A nanobody against UPF0145 protein C270_03980

The target was UPF0145 protein C270_03980, from the Terrabacteria group, possibly just one domain of it: MKIVTTETISDRNITEIKEAIFSEQVLSVNVVKDAISGIKGIFGGKSNSYSEEYAKGRELAINDLQKEAEKIGANAIVGTVVDYNQFVNSDIMLIIVTASGTAVSVQ

The starting nanobody was: QVQLVESGGGVVQAGGSLRLSCAASGSTSGIKNMAWYRQAPGNVRRLVAAIVIQNGYSNYEDSVRGRFTISRDNAENTVSLQMNSLKPEDTAIYYCNVIQVDLRRKEQYESWGQGTQVTVSS

Computed backbone of the complex, before any changes:
Amino acid sequence: MKIVTTETISDRNITEIKEAIFSEQVLSVNVVKDAISGIKGIFGGKSNSYSEEYAKGRELAINDLQKEAEKIGANAIVGTVVDYNQFVNSDIMLIIVTASGTAVSVQ
Amino acid sequence: QVQLVESGGGVVQAGGSLRLSCAASGSTSGIKNMAWYRQAPGNVRRLVAAIVIQNGYSNYEDSVRGRFTISRDNAENTVSLQMNSLKPEDTAIYYCNVIQVDLRRKEQYESWGQGTQVTVSS
């Protein structure tokens, strides 16, 4: 299935606009706070980026959009947007990835 | 303003099992994560197990991995902690924890139960 961030697919014609579709994926990670990491930041050190978790969340959210589009007979998704939110509390960080797009039929 | 009701604590011999349950009621919208923490005498409260409500992804403290299982029950907004092969070191007050998220306001809310005592005798 073709999934694009643009409103159109240049080599195809949209024959039907089905509906807006949405997905959400939640990841939970243990947060280890390191007082030495704060000192290393002053002297120049590496910090955790969680980039693999954000990338995994995006992958899962996009896969869920594709499943939703397939349920309603679409063969493409246009206008796709991905948004990231994180919430840190106590020993846990929640990464919440939301995705949206317009499910369409293209020829 | 979620209310959390824990149950299932008690006294059990080493090697035994207990099942804790936590039911959330009241303002339950936006619950994303539920967890069990424990606090042994003289120690800080520490994470034992957590579960993401959406998909059941779970995480465990190393000392309980393979012995404890967190699960979402068929009852709405209820999680359980099955504790097998209990050891005296597992003696603690066990607390239920909930994290709710309001994505529009970008706010989170953390709520705690009153705790249930688990005592493992040798």
């Amino acid at each position: 299935m073709k999934i694009v961030t643009t409103e159109t697919i240049s080599d195809r014609n949209i024959t039907e606009i089905k509906e807006a579709i949405f997905s959400e994926q939640v990841l939970s990670v243990n947060v280890v706070k390191d007082a030495i990491s704060g000192i290393k930041g002053i002297f120049g050190g590496k910090s955790n980026s969680y980039s693999e978790e954000y990338a995994k969340g995006r992958e899962l959210a996009i896969n869920d959009l594709q499943k939703e589009a397939e349920k309603i007979g679409a063969n493409a998704i246009v206008g796709t947007v991905v948004d990231y939110n994180q919430f840190v509390n106590s020993d846990i960080m929640l990464i919440i990835v939301t995705a949206s797009g317009t499910a369409v039929s293209v020829q | 303003q979620v209310q959390l009701v824990e149950s299932g604590g008690g006294v059990v011999q080493a090697g035994g099992s207990l099942r804790l349950s936590c039911a959330a009621s009241g303002s339950t919208s936006g619950i994303k994560n539920m967890a069990w923490y424990r606090q042994a005498p003289g120690n800080v409260r520490r994470l034992v197990a957590a579960i993401v409500i959406q998909n059941g992804y779970s995480n465990y403290e190393d000392s309980v991995r393979g012995r404890f299982t967190i699960s979402r029950d068929n009852a709405e907004n209820t999680v359980s902690l099955q504790m097998n092969s209990l050891k005296p070191e597992d003696t603690a007050i066990y607390y239920c924890n909930v994290i709710q998220v309001d994505l529009r306001r970008k706010e989170q809310y953390e709520s705690w139960g009153q705790g249930t005592q688990v005592t493992v005798s040798s």

The site lay mainly on target strands carrying E24 to N30, N85 to N89 and I92 to T98, with loop residues S90 and D91 and helical K33, K56 and L60. The binder's CDR2 met the stretch around target V26, while its CDR3 covered target F87, L94 and I96. Numbering is sequential along each chain, not by an antibody scheme.

All structures and changes in binding came from computation, not measurement. Each candidate was built on, and compared with, the best design so far, called the template.

Swapping Q to I at position 54, in CDR2, was predicted to boost binding. The glutamine had hydrogen-bonded to the backbone of target E24 and V26, whereas isoleucine packed against V26. Elsewhere, binder N33 and N55 gained hydrogen bonds to target S28 and Q25, and binder L47 reached target N30. A nonpolar neighbor plausibly suited the valine and let the loop settle. I54 entered the template.

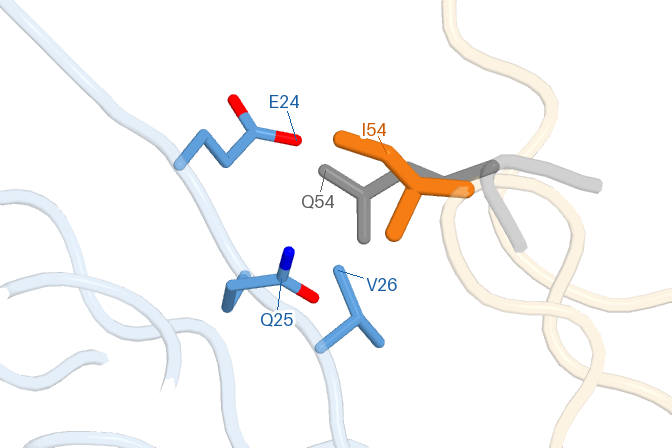
Q to I at binder position 54, with the old side chain gray, the new one orange, and target E24, Q25 and V26 blue. These views use one predicted model apiece and draw its polar contacts as dashes; the text counts only contacts that most of the models share.

A to L at position 50, in CDR2, with L to Y at position 103, in CDR3, was computed to be highly unfavorable. Binder A50 had only grazed target I92, while L103 had rested on target N85, F87 and I96. Either larger side chain might have crowded the interface, but no reliable pose emerged to show which.

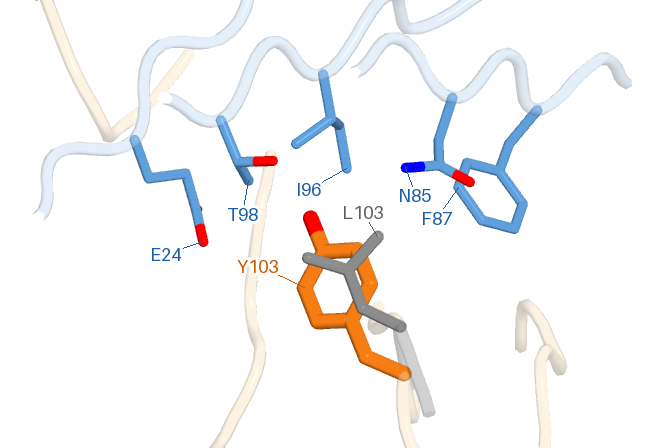
L to Y at position 103, overlaid on the earlier pose, near target N85, F87 and I96.

Pairing I to V at position 54 with L to H at position 103 gave a large predicted loss. The binding geometry was left uncertain. Valine offered less surface to target V26, and histidine brought polarity to the greasy F87 and I96, so either could have contributed.

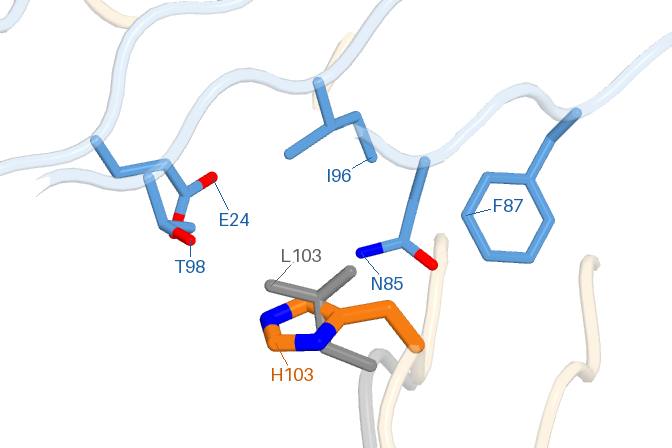
L to H at position 103, with target N85, F87 and I96.

N to A at position 55, in CDR2, plus L to G at position 103 was far inferior by the score. Alanine could not make the asparagine's side-chain hydrogen bonds near target Q25 and V26, and glycine had no side chain to cover target F87 and I96. No dependable complex was modelled, and the effects could not be separated.

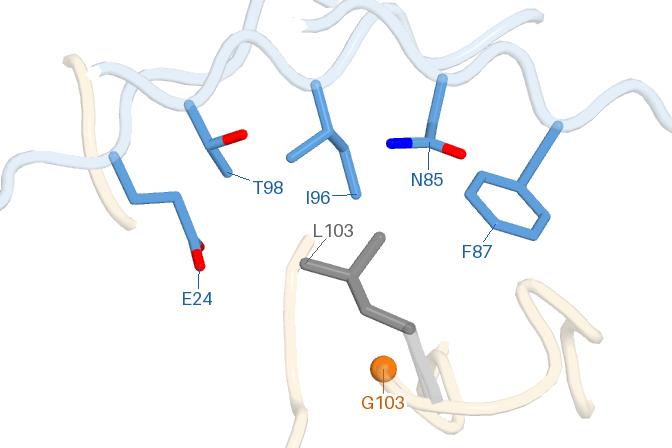
L to G at position 103, superimposed on the earlier pose, beside target N85, F87 and I96.

In CDR3, Q to L at position 108 and E to R at position 110 were together predicted to diminish binding. L108 lay against target F87 and N89 but lacked the glutamine's hydrogen bond to the V88 backbone. R110 traded a hydrogen bond to target N89 for one to S90 and a salt bridge with D91. Binder N33 and L47 lost packing on target L94 and I92, although binder K32 and Y37 gained contacts. An exposed salt bridge competes with water and may not have repaid the losses.

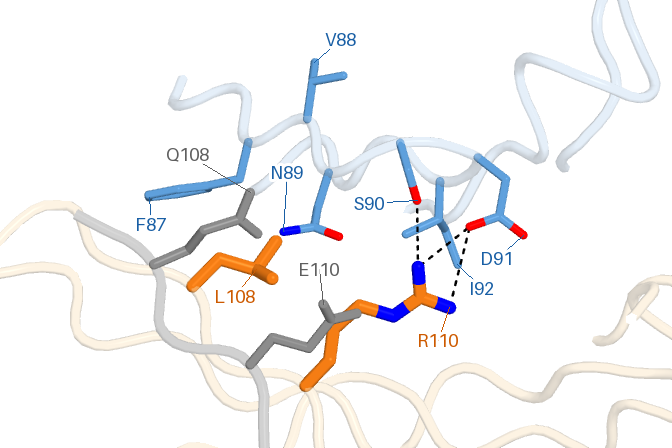
Q to L at position 108 and E to R at position 110, along target F87 to I92.

Combining I to S at position 54 with L to F at position 103 was computed to be strongly unfavorable. Serine removed nonpolar bulk beside target V26, while phenylalanine added a rigid ring beside target F87 and I96. Without a credible pose, neither could be singled out.

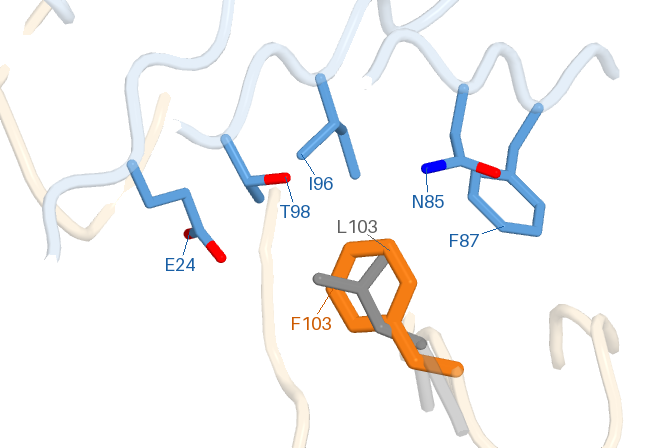
L to F at position 103, among target N85, F87 and I96.

K to R at position 106, in CDR3, left predicted binding essentially unchanged. Lysine had brushed target N85 and F87, and arginine hydrogen-bonded to N85. That bond perhaps only replaced one to water, and the template kept its lysine.

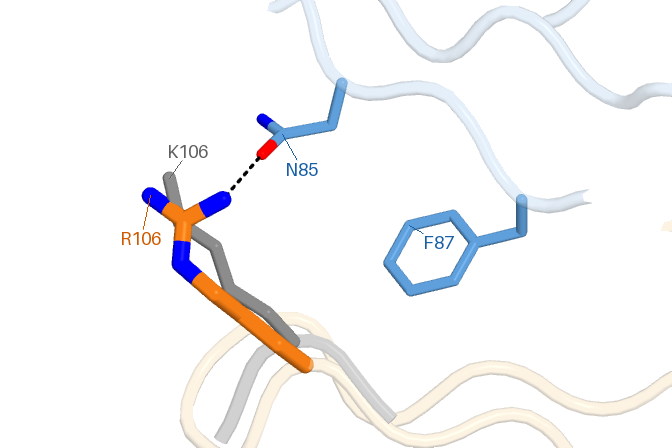
K to R at position 106, next to target N85 and F87.

N to R at position 55 was predicted to diminish binding sharply. The asparagine had hydrogen-bonded to target Q25 and the V26 backbone, but the arginine candidate could not be placed with confidence. This spot likely needed a short polar group at just the right reach.

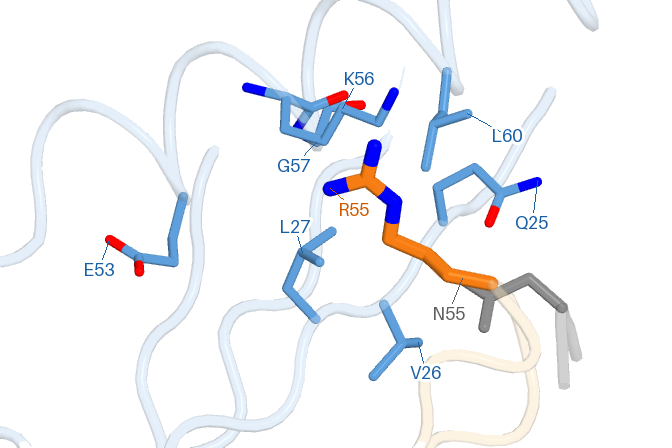
N to R at position 55, laid onto the earlier pose, near target Q25, V26, L27 and K56.

On its own, L to F at position 103 produced a large predicted loss. Leucine's fit against target N85, F87 and I96 gave way to an uncertain pose. Both side chains are hydrophobic, so shape probably mattered. This also meant that the earlier pairing with S54 said little about serine.

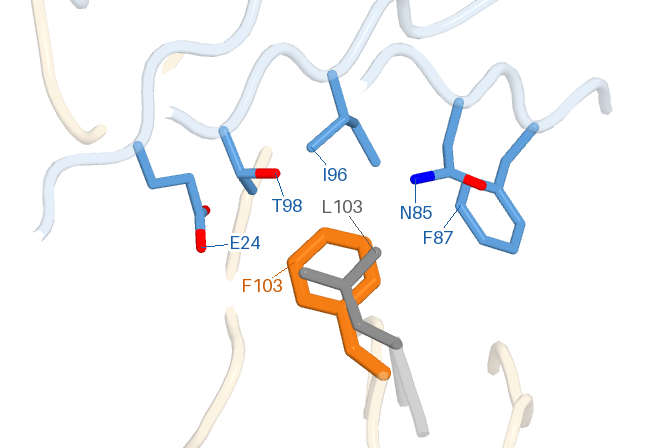
L to F at position 103, facing target N85, F87, I96 and T98.

I to F at position 99 with D to N at position 102, both in CDR3, was superior by the score. Isoleucine had touched target I92 and L94; phenylalanine kept these and extended to F87, V88 and N89. Binder K32 also gained packing on target L94. Position 102 made no lasting target contact before or after, so the ring's wider coverage was the likelier cause, though removing a charge might have helped. Both swaps were carried forward.

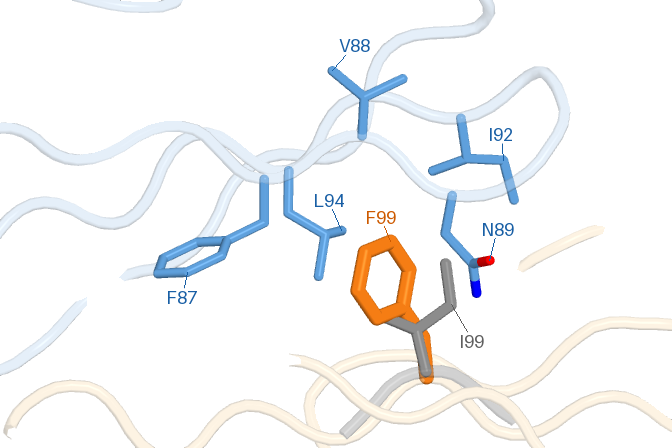
I to F at position 99, with target F87, V88, N89, I92 and L94.

F to D at position 99 alongside Q to F at position 108 was far inferior by the score. No trustworthy pose remained. Aspartate put a charge where the ring had covered target F87, I92 and L94, and phenylalanine lacked the amide that had bonded to the target V88 backbone. Either could have been costly.

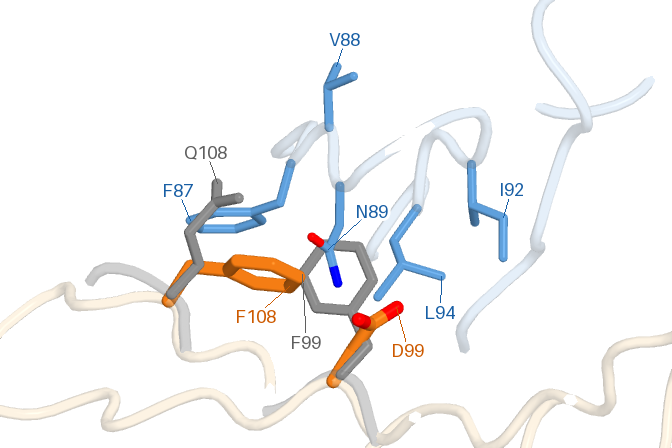
F to D at position 99 and Q to F at position 108, set onto the earlier pose, with target F87, V88 and L94.

A large predicted loss followed F to H at position 99. The binder's placement over target F87, I92 and L94 became doubtful. Histidine is aromatic but smaller and more polar, suggesting that this patch wanted a nonpolar surface and not merely a ring.

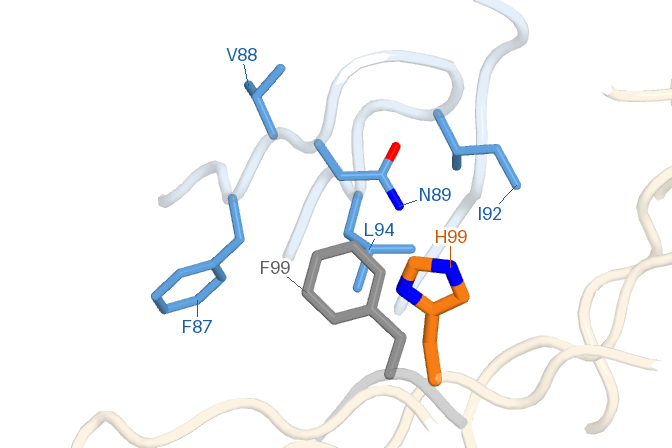
F to H at position 99, by target F87, I92 and L94.

Y to F at position 57, in CDR2, with Q to M at position 108 was computed to be unfavorable. F57 kept the tyrosine's packing on target L27, K56 and L60. M108 stayed against target F87 but lost the hydrogen bond to the V88 backbone. Binder F99 and E110 also lost contact with target V88 and S90, despite gains at binder Y37 and I54. The contacts pointed toward position 108 without isolating it.

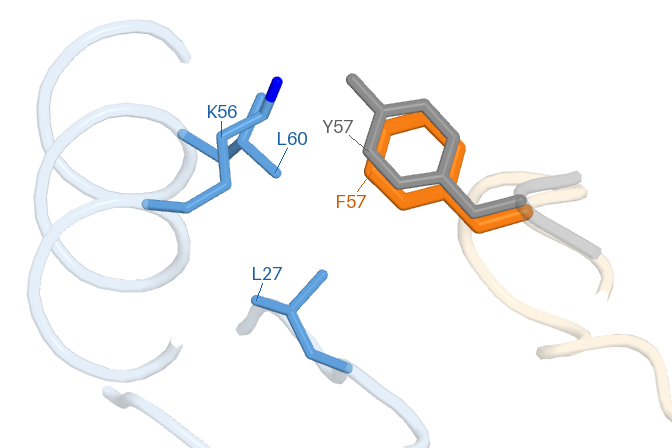
Y to F at position 57, against target L27, K56 and L60.

F to I at position 99 plus K to N at position 106 was predicted to diminish binding. Isoleucine reached only target I92 and L94, and binder K32 slipped off L94. N106 gave up the hydrogen bond that lysine made to target N85 in this template. Since N102 was still present, the result was consistent with F99 having driven the earlier gain, although the second swap clouded the comparison.

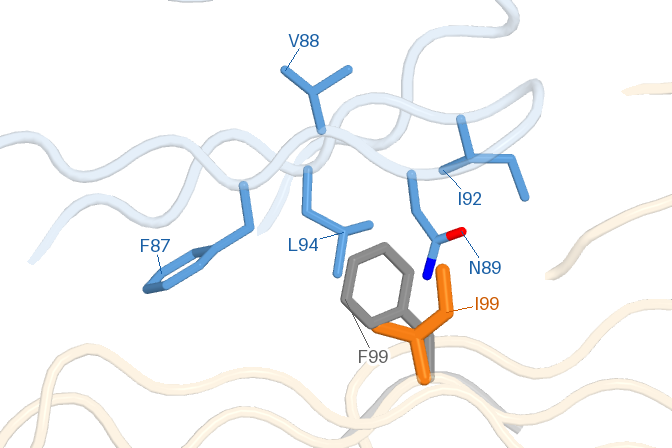
F to I at position 99, shown with target F87, V88, N89, I92 and L94.

I to M at position 54 with Q to K at position 108 was computed to be very unfavorable. Methionine packed on target E24 and Q25 instead of V26. Lysine kept a hydrogen bond to the target V88 backbone but left F87, and binder Y57 lost target L60. Hydrophobic packing thus thinned in both loops, which may explain the result.

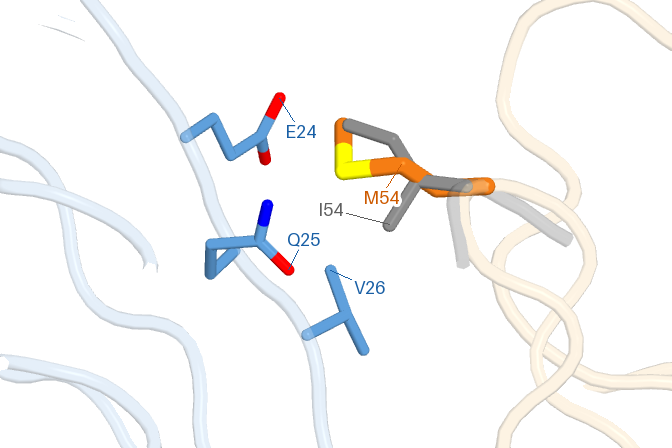
I to M at position 54, alongside target E24, Q25 and V26.

Y to L at position 57 with K to N at position 106 brought a predicted gain. Leucine only skimmed target L27, K56 and L60, where tyrosine had packed, and N106 lost the bond to target N85. However, binder K32 and V52 gained packing on target V26 and L27. The smaller residue at 57 may have let the binder sit closer, but the swapped residues' own contacts did not explain the gain. Both swaps were kept.

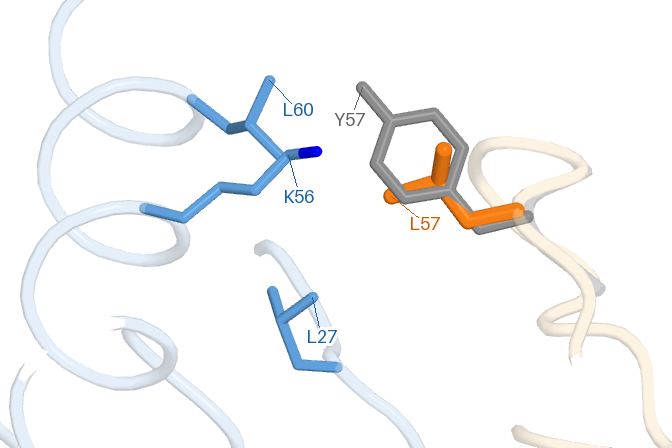
Y to L at position 57, near target L27, K56 and L60.

That candidate was the best overall, carrying I54, L57, F99, N102 and N106. It was far superior to the starting nanobody by the score, with a confidently modelled interface, although binder R65 lay near the like-charged target K33.

Its sequence was: QVQLVESGGGVVQAGGSLRLSCAASGSTSGIKNMAWYRQAPGNVRRLVAAIVIINGLSNYEDSVRGRFTISRDNAENTVSLQMNSLKPEDTAIYYCNVFQVNLRRNEQYESWGQGTQVTVSS

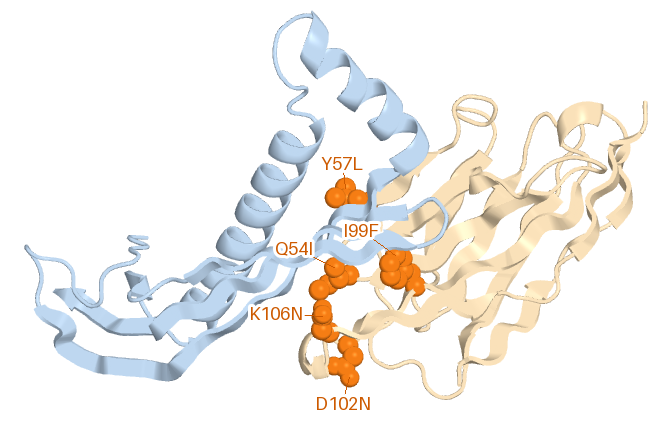
The final complex, with the target pale blue, the binder pale orange and side chains that differ from the start as orange spheres.

For this target, the predictions favor nonpolar side chains of particular shapes: phenylalanine at binder position 99 over target F87, I92 and L94, leucine at 103 against F87 and I96, and isoleucine at 54 on V26. They also favor short or mid-length amides along the target's backbone, with asparagine at 55 bonding to V26 and glutamine at 108 bonding to V88 while touching F87, though 108 was never changed alone. Binder K32 paired with target E24, and binder E110 with target N89, in both the starting and final models. Position 57 did not need a ring, and 106 tolerated change. The predictions argue against polar residues at 99, aromatic bulk at 103, a long charged side chain at 55, and counting on an added hydrogen bond or salt bridge alone to improve binding.